The target is the adaptor protein ClpS core domain-containing protein from *Plasmodium*, in a sequence that may be one domain of it.

Target sequence: MKNFNRNVIKDIKKENKREYADEEKLKREKEAYAWKVILYNDDIHNFTYVTDVIVKVIGYISKAKAHTITVEAHSTGQALILSTWKSKAEMYCEELQKNGLTVSIIHESQLKGGKDNIEP

Starting nanobody, the first working design, numbered straight along the chain: QVQLQESGGGLVQAGGSLRLSCAASGNKYIINRMGWYRQAPGKEREFVAGIQGNGRTYYADSVKGRFTISRDNAKNTVYLQMNSLKPEDTAVYYCAVILGGFITRVSYAAYWGQGTQVTVSS

Predicted structure:
């Protein structure tokens, strides 16, 4: 069976490459934000301290947003600080823990139901 | 990603002591909040003791003053020292990593060990 139309074959390969490249970009973008840095309720520190540490360690987070995160962790037991890639999440987690905050990281694959819930 | 292995269970007479260990392996930034839970025959699993990365500890009322949770961050190991044991403490003891908001809630535990049997005889 001969190749019936070389342009049709080129068009199919070109379209497949675009679709494949789009999928890889989406996969990289998902992994770049797959790791969550989670703040837990902190009965030891006042809200001002926790807020100030978050702003100091994560400089692009506003004081208002850091305060909202702090209040949410207090009222619900936990709050999302940010989503990023693994090594950056680990770096932020380490720096926040050095300042005494109770923080861990979690991969989004362990979340069920929604962004604000962490379930087994 | 996270694996937990309990040890130290066994048979002991009432009034005796046991020390449980839980060796954790995996990402140390996931393994921050850890605890011990127990399940007696015919009962639901219940919280016993927990410890956060900052050293804060929590205890069920039934074990306060008798049990002490501690951790060795260098070994990534959590311990449960159980003193003045009672027959009512008989259960399978499980180590867990807690990723949910409240360390005292069983439903918030994300990783579990296989369990170790503690039997307290009269």
């Amino acid at each position: 069976m001969k190749n019936f139309n070389r342009n049709v074959i080129k068009d199919i390969k070109k379209e497949n490459k675009r679709e494949y490249a789009d999928e890889e970009k989406l996969k990289r973008e998902k992994e770049a934000y797959a790791w969550k840095v989670i703040l837990y309720n902190d009965d030891i520190h006042n809200f001002t301290y926790v807020t100030d540490v978050i702003v100091k360690v994560i400089g692009y987070i506003s004081k208002a947003k850091a305060h909202t995160i702090t209040v949410e962790a207090h009222s619900t037991g936990q709050a999302l600080i940010l989503s990023t890639w693994k090594s950056k999440a680990e770096m932020y987690c380490e720096e926040l823990q050095k300042n005494g905050l109770t923080v861990s990281i979690i991969h989004e694959s362990q979340l069920k139901g929604g962004k604000d819930n962490i379930e087994p | 990603q996270v694996q937990l292995q309990e040890s130290g269970g066994g048979l002991v007479q009432a009034g005796g002591s046991l020390r449980l260990s839980c060796a954790a392996s995996g990402n140390k930034y996931i393994i921050n909040r850890m605890g011990w839970y127990r399940q007696a025959p015919g009962k639901e699993r219940e919280f016993v003791a927990g410890i956060q990365g900052n050293g804060r500890t929590y205890y069920a009322d039934s074990v306060k003053g008798r049990f002490t949770i501690s951790r060795d961050n260098a070994k990534n190991t959590v311990y449960l020292q159980m003193n003045s044991l009672k027959p009512e403490d008989t259960a399978v003891y499980y180590c867990a990593v807690i990723l949910g908001g409240f360390i005292t809630r069983v439903s918030y535990a994300a990783y579990w060990g296989q369990g170790t049997q503690v039997t307290v005889s009269s």

Every structure and every ranking here is computed by a model; none of it has been measured in a laboratory.

Q: The first mutant carries I30M+S107K. In the working design, I30 sits in CDR1 and rests against W35 and I105, two residues on the target's strands. S107 sits in CDR3 and has no steady contact with the target. How does the mutant rank?

A: It ranks about the same, so the working design stays as it is. M30 covers the same two target residues, W35 and I105, and K107 still finds no steady partner. The binder's N32 also comes to rest against V103. Both I and M are nonpolar, which probably explains why the greasy contact survives the exchange.

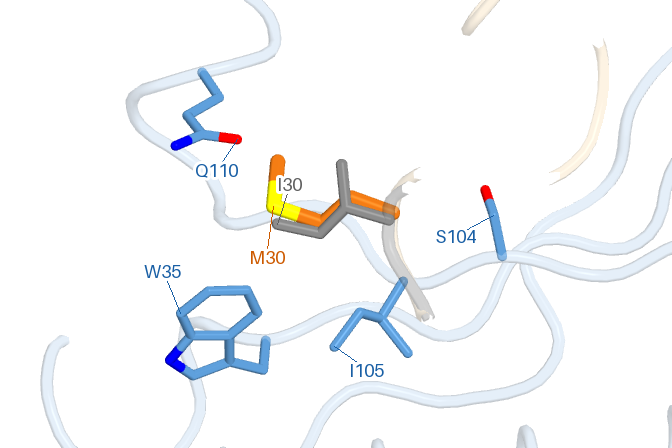
Close-up of I30M, with the old side chain in gray, the new one in orange and target residues W35, S104, I105 and Q110 in blue. These views use one predicted model apiece and draw its polar contacts as dashes; the discussion ignores those that don't recur across predictions.

Q: The next mutant has one mutation, Y111->S. Y111 lies near the end of CDR3, where it hydrogen-bonds to Q110 on a target helix. What becomes of the ranking?

A: The mutant ranks worse and is set aside. S111 has no steady contact with the target, so the bond to Q110 is gone. S is polar too, but it is much smaller than Y, and it is probably too short to keep that partner.

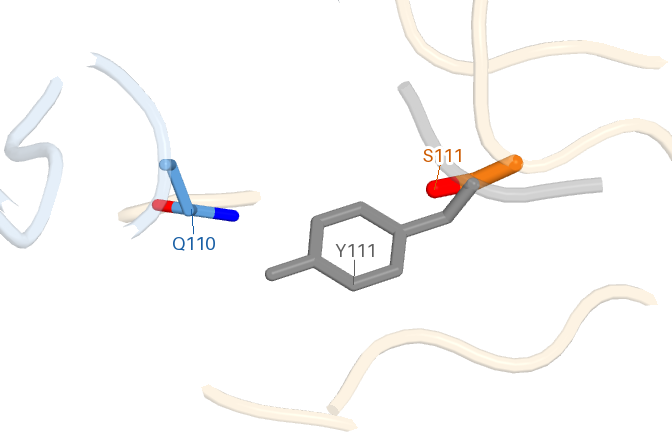
Close-up of Y111S, with target residue Q110 drawn.

Q: Now S107->N is tried alone. S107, in CDR3, has no steady contact with the target in the working design. Does a larger polar side chain matter here?

A: Hardly: the two designs rank about level, and the working design is kept. N107 makes no steady contact either, although the binder's F102 now leans on the target's N41. The likely reading is that an uncharged polar residue at 107 has nothing close enough to bond with.

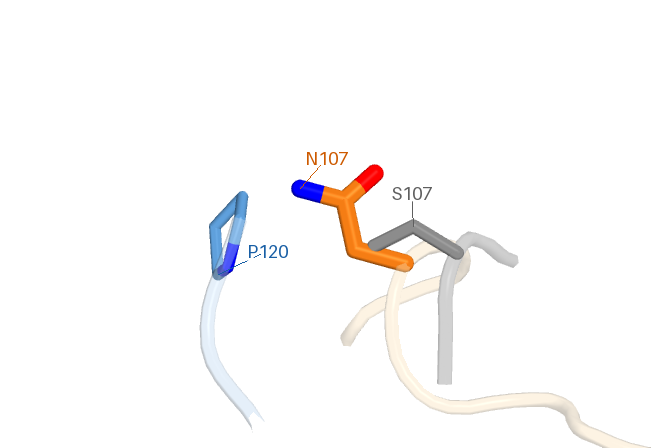
Close-up of S107N, with target residue P120 drawn.

Q: This mutant changes L99->P in CDR3. L99 does two jobs: its backbone hydrogen-bonds to Y40, and its side chain lies against I106, both on target strands. How does P fare in its place?

A: It ranks worse, and L99 stays. The whole binder shifts on the target. P99 only brushes Y40, T102 and S104, and the binder's Q52 loses its contact with T102. P is smaller than L and probably covers the nonpolar I106 less well.

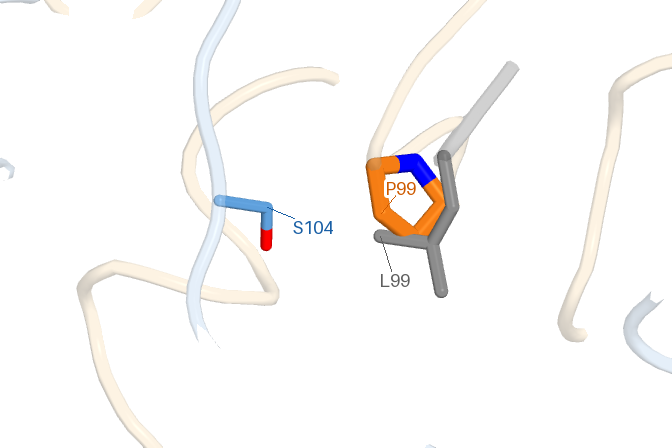
Close-up of L99P, with the old binder laid onto the new pose and target residue S104 drawn.

Q: Three mutations come together: N27W+G101F+A109I. N27, in CDR1, hydrogen-bonds to E90 on a target helix. G101, in CDR3, uses its backbone to hydrogen-bond to Q78. A109, also in CDR3, has no steady contact. Where does this mutant land?

A: It ranks far worse, and none of the three is kept. The model cannot settle on how the binder sits, so no new contacts can be read with any trust. All three new side chains are larger and more greasy than the old ones, and that added bulk may be what upsets the fit. Nothing here shows which one matters most.

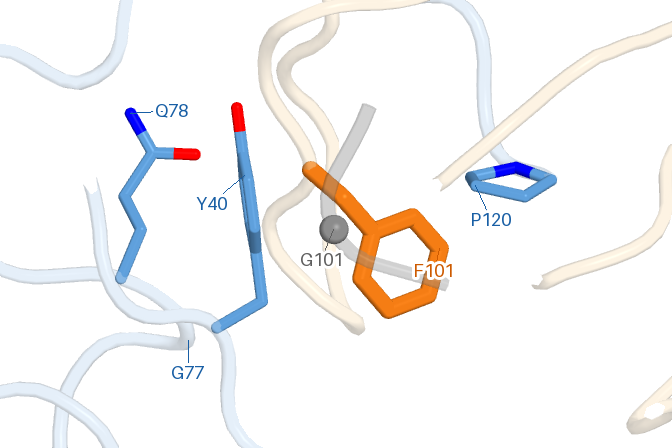
Close-up of G101F, with target residues Y40, G77, Q78 and P120 drawn.

Q: The next mutant is Q52N+G101P. Q52, in CDR2, lies against T102 in a target loop. G101 still offers its backbone hydrogen bond to Q78. What do the two mutations do together?

A: The mutant ranks better, and both mutations carry forward into the working design. N52 hydrogen-bonds to D42 and D43 and touches D42 and T102, while P101 lies against G77 and Q78. There are costs: L99 loses its backbone bond to Y40, and F102 loses its contacts with T76 and G77. A plausible reason for the gain is that the polar N52 suits the acidic pair D42 and D43, but the two mutations were never separated, so neither can claim the credit.

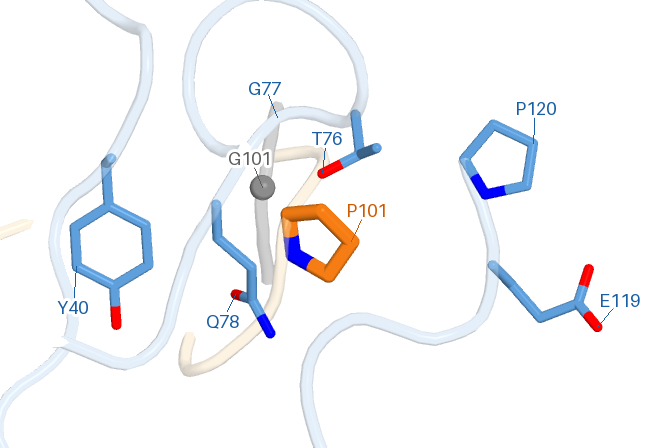
Close-up of G101P, with target residues Y40, T76, G77, Q78, E119 and P120 drawn.

Q: Position 107 is changed again, this time S107->E. In the current working design, S107 just grazes the target's K112. What does an acidic side chain do?

A: This mutant ranks better, and E107 joins the working design. The contacts do not explain why, since E107 holds no steady contact with the target. One possibility is a loose attraction between its negative charge and the positive charge of K112, but the model shows no bond between them.

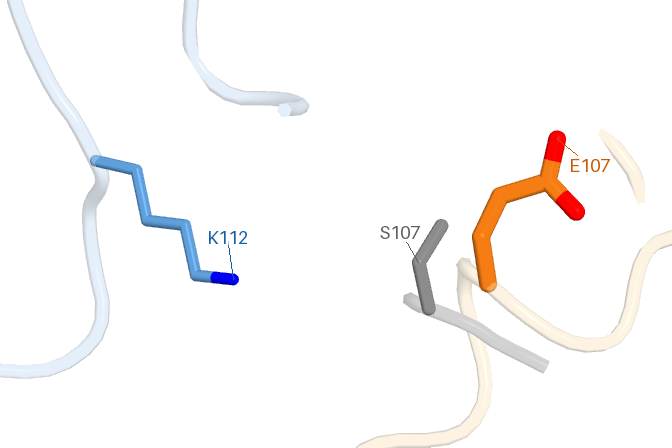
Close-up of S107E, with target residue K112 drawn.

Q: Next comes P101->D. P101, in CDR3, lies against G77 and Q78 on the target. How does the mutant compare?

A: It ranks far worse, so P101 remains. D101 does hydrogen-bond to Q78 and touch it, but the binder shifts. R33 loses its salt bridge with D42, and N52 loses its hydrogen bonds to D42 and D43. The new bond probably cannot make up for those losses at the acidic loop.

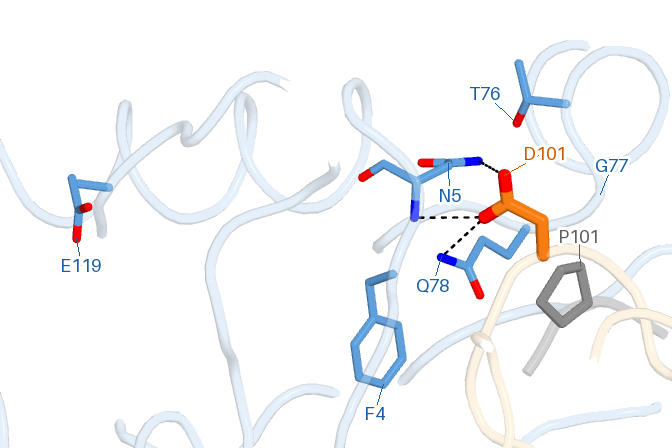
Close-up of P101D, with target residues F4, N5, T76, G77, Q78 and E119 drawn.

Q: This mutant pairs N54H+Y58V, both in CDR2. The side chain of N54 hydrogen-bonds to D43, to T102 and to the backbone of G100, all in target loops. Y58 only skims D42. What happens?

A: The mutant ranks about the same, and the working design is unchanged. H54 rests against Q97, G100 and T102 and hydrogen-bonds to the backbone of G100 and L101. V58 has no steady contact, and R56 no longer lies against D42. H is also polar, so it can probably replace the bonds of N54 with others nearby.

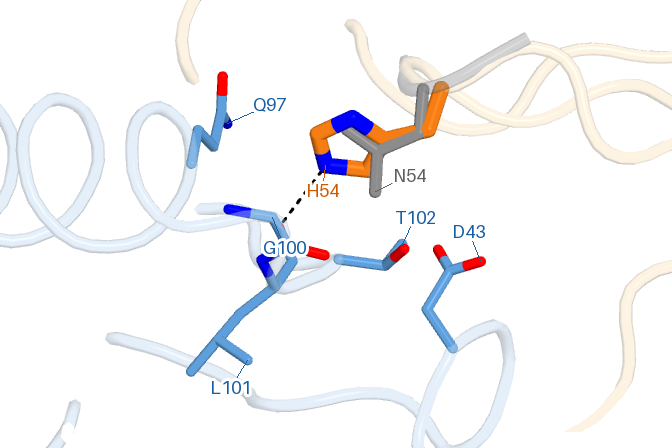
Close-up of N54H, with target residues D43, Q97, G100, L101 and T102 drawn.

Q: Now Y29L+G100W. Y29, in CDR1, touches E90, C93, E94 and I105. It hydrogen-bonds to E94 and pairs backbone to backbone with I105. G100, in CDR3, passes close to Y40 and Q78 with little real contact. How does the double mutant rank?

A: Far worse, and both old residues stay. The model gives no placement that can be trusted. L has no polar group with which to replace the bond from Y29 to E94, which may be part of the trouble. The bulky W100 may be another part, and the two cannot be told apart.

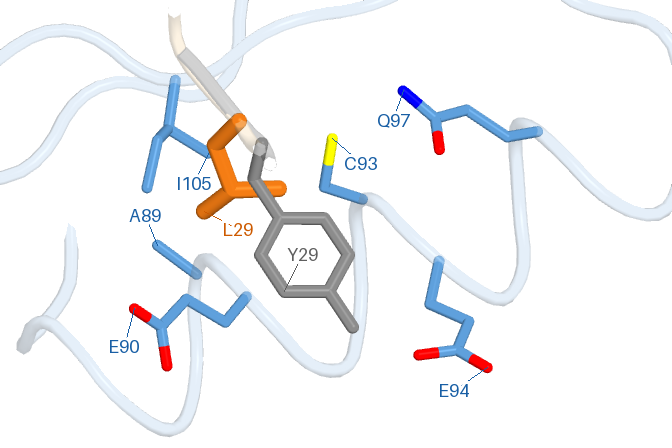
Close-up of Y29L, with the variant laid onto the earlier design's pose and target residues A89, E90, C93, E94, Q97 and I105 drawn.

Q: The mutant R33Y+N54S touches two loops. R33, in CDR1, forms a salt bridge with D42 and lies against Y40 and T102. N54, in CDR2, bonds to D43, T102 and the backbone of G100. What is the result?

A: The mutant ranks far worse, and the working design holds. Again the model finds no reliable arrangement of the complex. Y carries no positive charge, so the salt bridge to D42 cannot form, and that is a likely contributor. The share due to S54 is unknown.

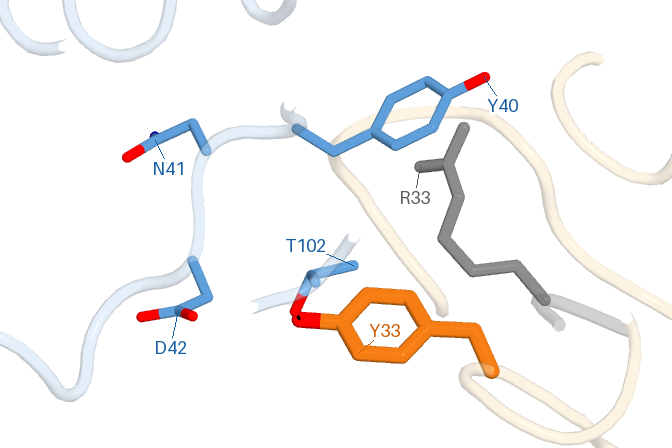
Close-up of R33Y, with target residues Y40, N41, D42 and T102 drawn.

Q: N54->H returns, this time on its own. N54 has the same bonds as before, to D43, T102 and the backbone of G100. Does the mutation shift the ranking by itself?

A: No real shift appears: the mutant ranks level with the working design, which keeps N54. H54 touches Q97 and G100 and hydrogen-bonds to the backbone of L101. One set of polar contacts seems to stand in for another.

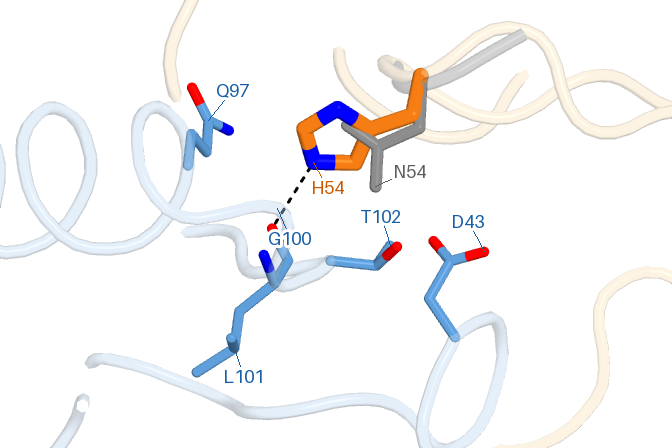
Close-up of N54H, made alone, with target residues D43, Q97, G100, L101 and T102 drawn.

Q: Three larger aromatic side chains arrive in N32Y+P101F+F102W. N32, in CDR1, hydrogen-bonds to the backbone of V103 on a target strand. In CDR3, P101 lies against G77 and Q78, and F102 against G77. How does this mutant do?

A: It ranks far worse, and none of the mutations is kept. The predicted complex is too uncertain to read contacts from. Each new side chain is bulkier than the one it replaces, so crowding is a fair guess, though the trial cannot say at which position.

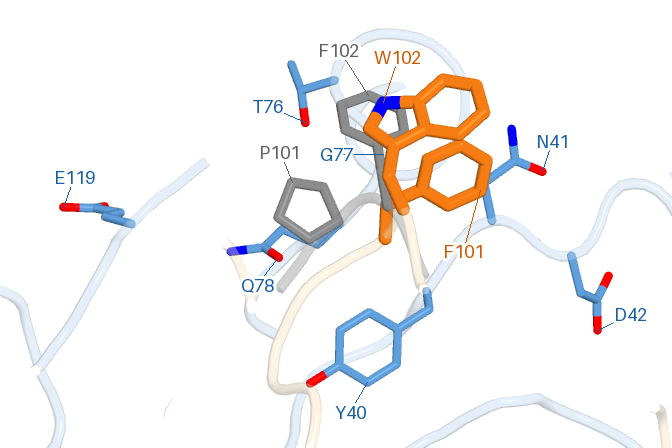
Close-up of P101F and F102W, with target residues Y40, N41, D42, T76, G77, Q78 and E119 drawn.

Q: The next mutant is K28W+N52G+L99I. K28, in CDR1, just grazes E94 on a target helix. N52, in CDR2, hydrogen-bonds to D42, D43 and T102 and rests on T102. L99, in CDR3, covers I106. What follows?

A: The mutant ranks far worse and is dropped. The binder moves. W28 lies against E90, but N27 loses its bond to E90, and Y29 loses both its bond to E94 and its contact there. G52 scarcely meets D42, and I99 only skims Y40 and I106, while N54 gains a contact with D43. G has no side chain to bond with the acidic loop, which probably hurts, but the blame is shared among three mutations.

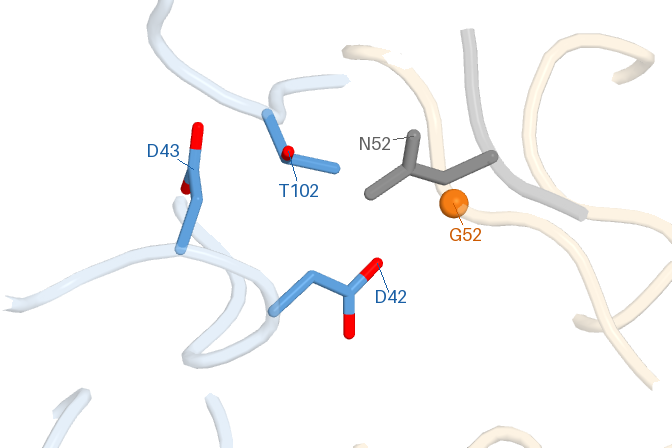
Close-up of N52G, with target residues D42, D43 and T102 drawn.

Q: Consider N54D+L99Y. N54 bonds to D43, T102 and the backbone of G100, and L99 covers I106. What does the pair do to the ranking?

A: It ranks far worse, and the working design stands. D54 merely brushes T102. Y99 still rests on I106, and Y111 gains a contact with Q110. However, R33 loses its salt bridge with D42 and its contact with T102, and N52 loses its bond to D42. A negative D54 beside the target's own D43 may well be repelled, though L99Y could also contribute.

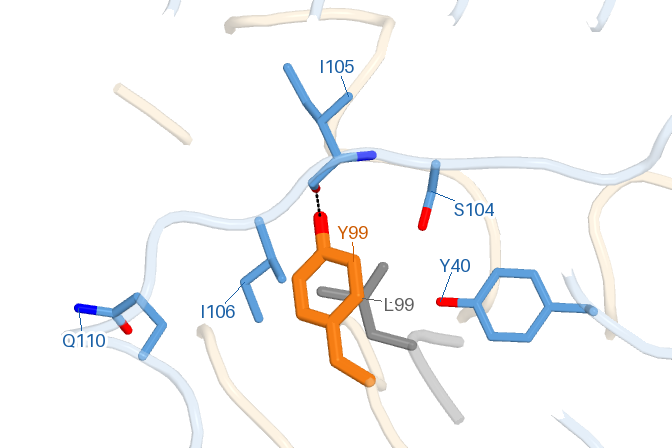
Close-up of L99Y, with target residues Y40, S104, I105, I106 and Q110 drawn.

Q: Y58->V is now made alone. Y58, in CDR2, makes only a passing contact with D42. Is anything lost with it?

A: Nothing that moves the ranking: the mutant comes out about equal, and Y58 is retained for now. V58 has no steady contact, and R56 stops resting on D42. Y58 touched so little that its side chain probably adds little to the predicted binding.

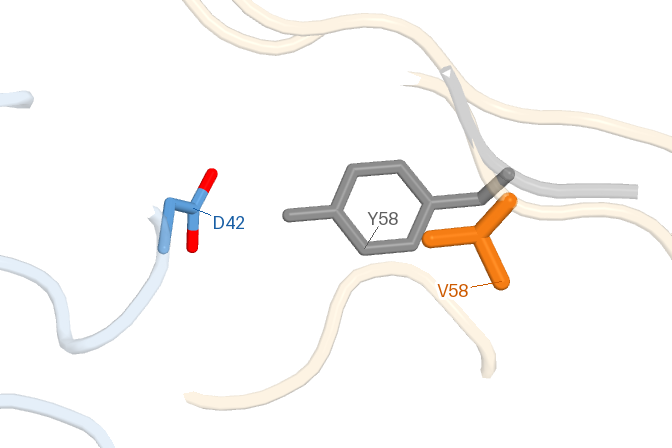
Close-up of Y58V, with target residue D42 drawn.

Q: This mutant is N27Q+R33H+R56M. N27 hydrogen-bonds to E90. R33 forms its salt bridge with D42 and touches Y40 and T102. R56, in CDR2, rests on D42 and bonds to its backbone. How does the mutant rank?

A: Far worse, and all three old residues stay. No dependable placement of the binder emerges. M is uncharged and H is at most partly charged near neutral pH, so the binder probably loses much of its attraction to the acidic D42. The effect of N27Q cannot be separated from that.

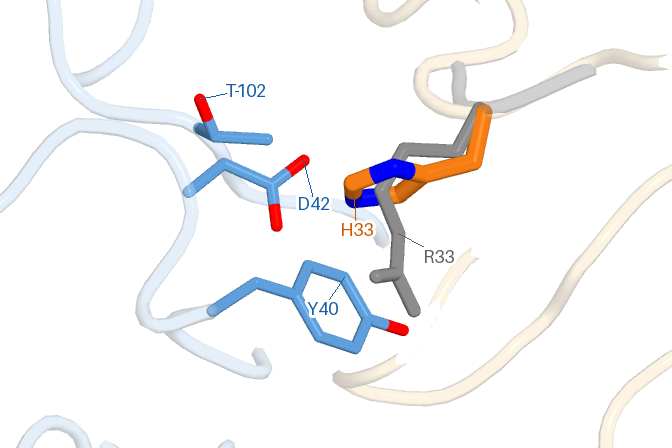
Close-up of R33H, with the variant laid onto the earlier design's pose and target residues Y40, D42 and T102 drawn.

Q: The mutant K28R+Y58D+Y108S spans all three binding loops. K28 only grazes E94, Y58 only grazes D42, and Y108, in CDR3, has no steady contact. Where does it rank?

A: It ranks better, and all three mutations enter the working design. R28 forms a salt bridge with E94, while D58 and S108 have no steady contact. Elsewhere, L99 gains backbone hydrogen bonds to Y40 and Q78, and F102 again rests on T76. The new pairing of opposite charges at E94 is a likely help, but the three mutations came together, so the gain cannot be assigned to any one of them.

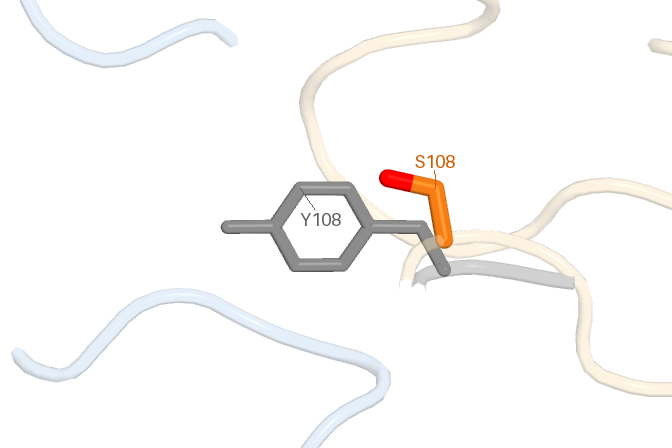
Close-up of Y108S, with the old binder laid onto the new pose and no target residue close enough to be drawn.

Q: Which design is the overall best, and how does it compare with the start?

A: The best is the last working design, which carries K28R+Q52N+Y58D+G101P+S107E+Y108S. It ranks far better than the starting nanobody, and the model is confident in its predicted interface.

Final sequence: QVQLQESGGGLVQAGGSLRLSCAASGNRYIINRMGWYRQAPGKEREFVAGINGNGRTDYADSVKGRFTISRDNAKNTVYLQMNSLKPEDTAVYYCAVILGPFITRVESAAYWGQGTQVTVSS

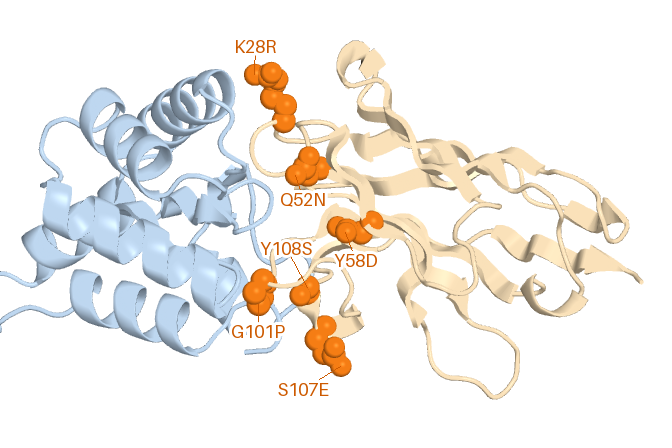
The whole final complex, with the target in pale blue, the binder in pale orange and the side chains that differ from the start as orange spheres.

Q: What does this target want from a binder?

A: The predictions favor a binder that answers the target's acidic patches with positive and polar side chains. At the D42 and D43 loop, R33 and R56 supply positive charge, while N52 and N54 supply hydrogen bonds. Every mutant that loses R33 ranks far worse, though always with other changes alongside. Position 54 accepts H with little change. D54 and S54 appear only in mutants that fall far behind, each with a partner mutation, so an acid there looks risky rather than proven harmful.

On the helix with E90 and E94, the favored set is N27, R28 and Y29, which bond to those acids. W at 28, and changes at 27 or 29, appear only in combinations that rank far worse. Nearby, N32 holds the backbone of V103, and position 30 wants a nonpolar side chain, with I and M about equal against W35 and I105.

In CDR3, L99 suits I106: P alone ranks worse, and I and Y rank far worse in company. P101 is favored beside G77 and Q78, where D alone is far worse and F occurs only in failing combinations. F102 rests on T76 and G77, and its only replacement, W, came in such a combination. Y111 is worth keeping for Q110, since S alone ranks worse.

Positions that touch little are freer. At 58, V changes nothing noticeable, and D sits in the best design. At 107, N makes no difference and E is favored, for reasons the contacts leave open. What the predictions warn against most is adding several bulky side chains at once, or giving up positive charge near D42.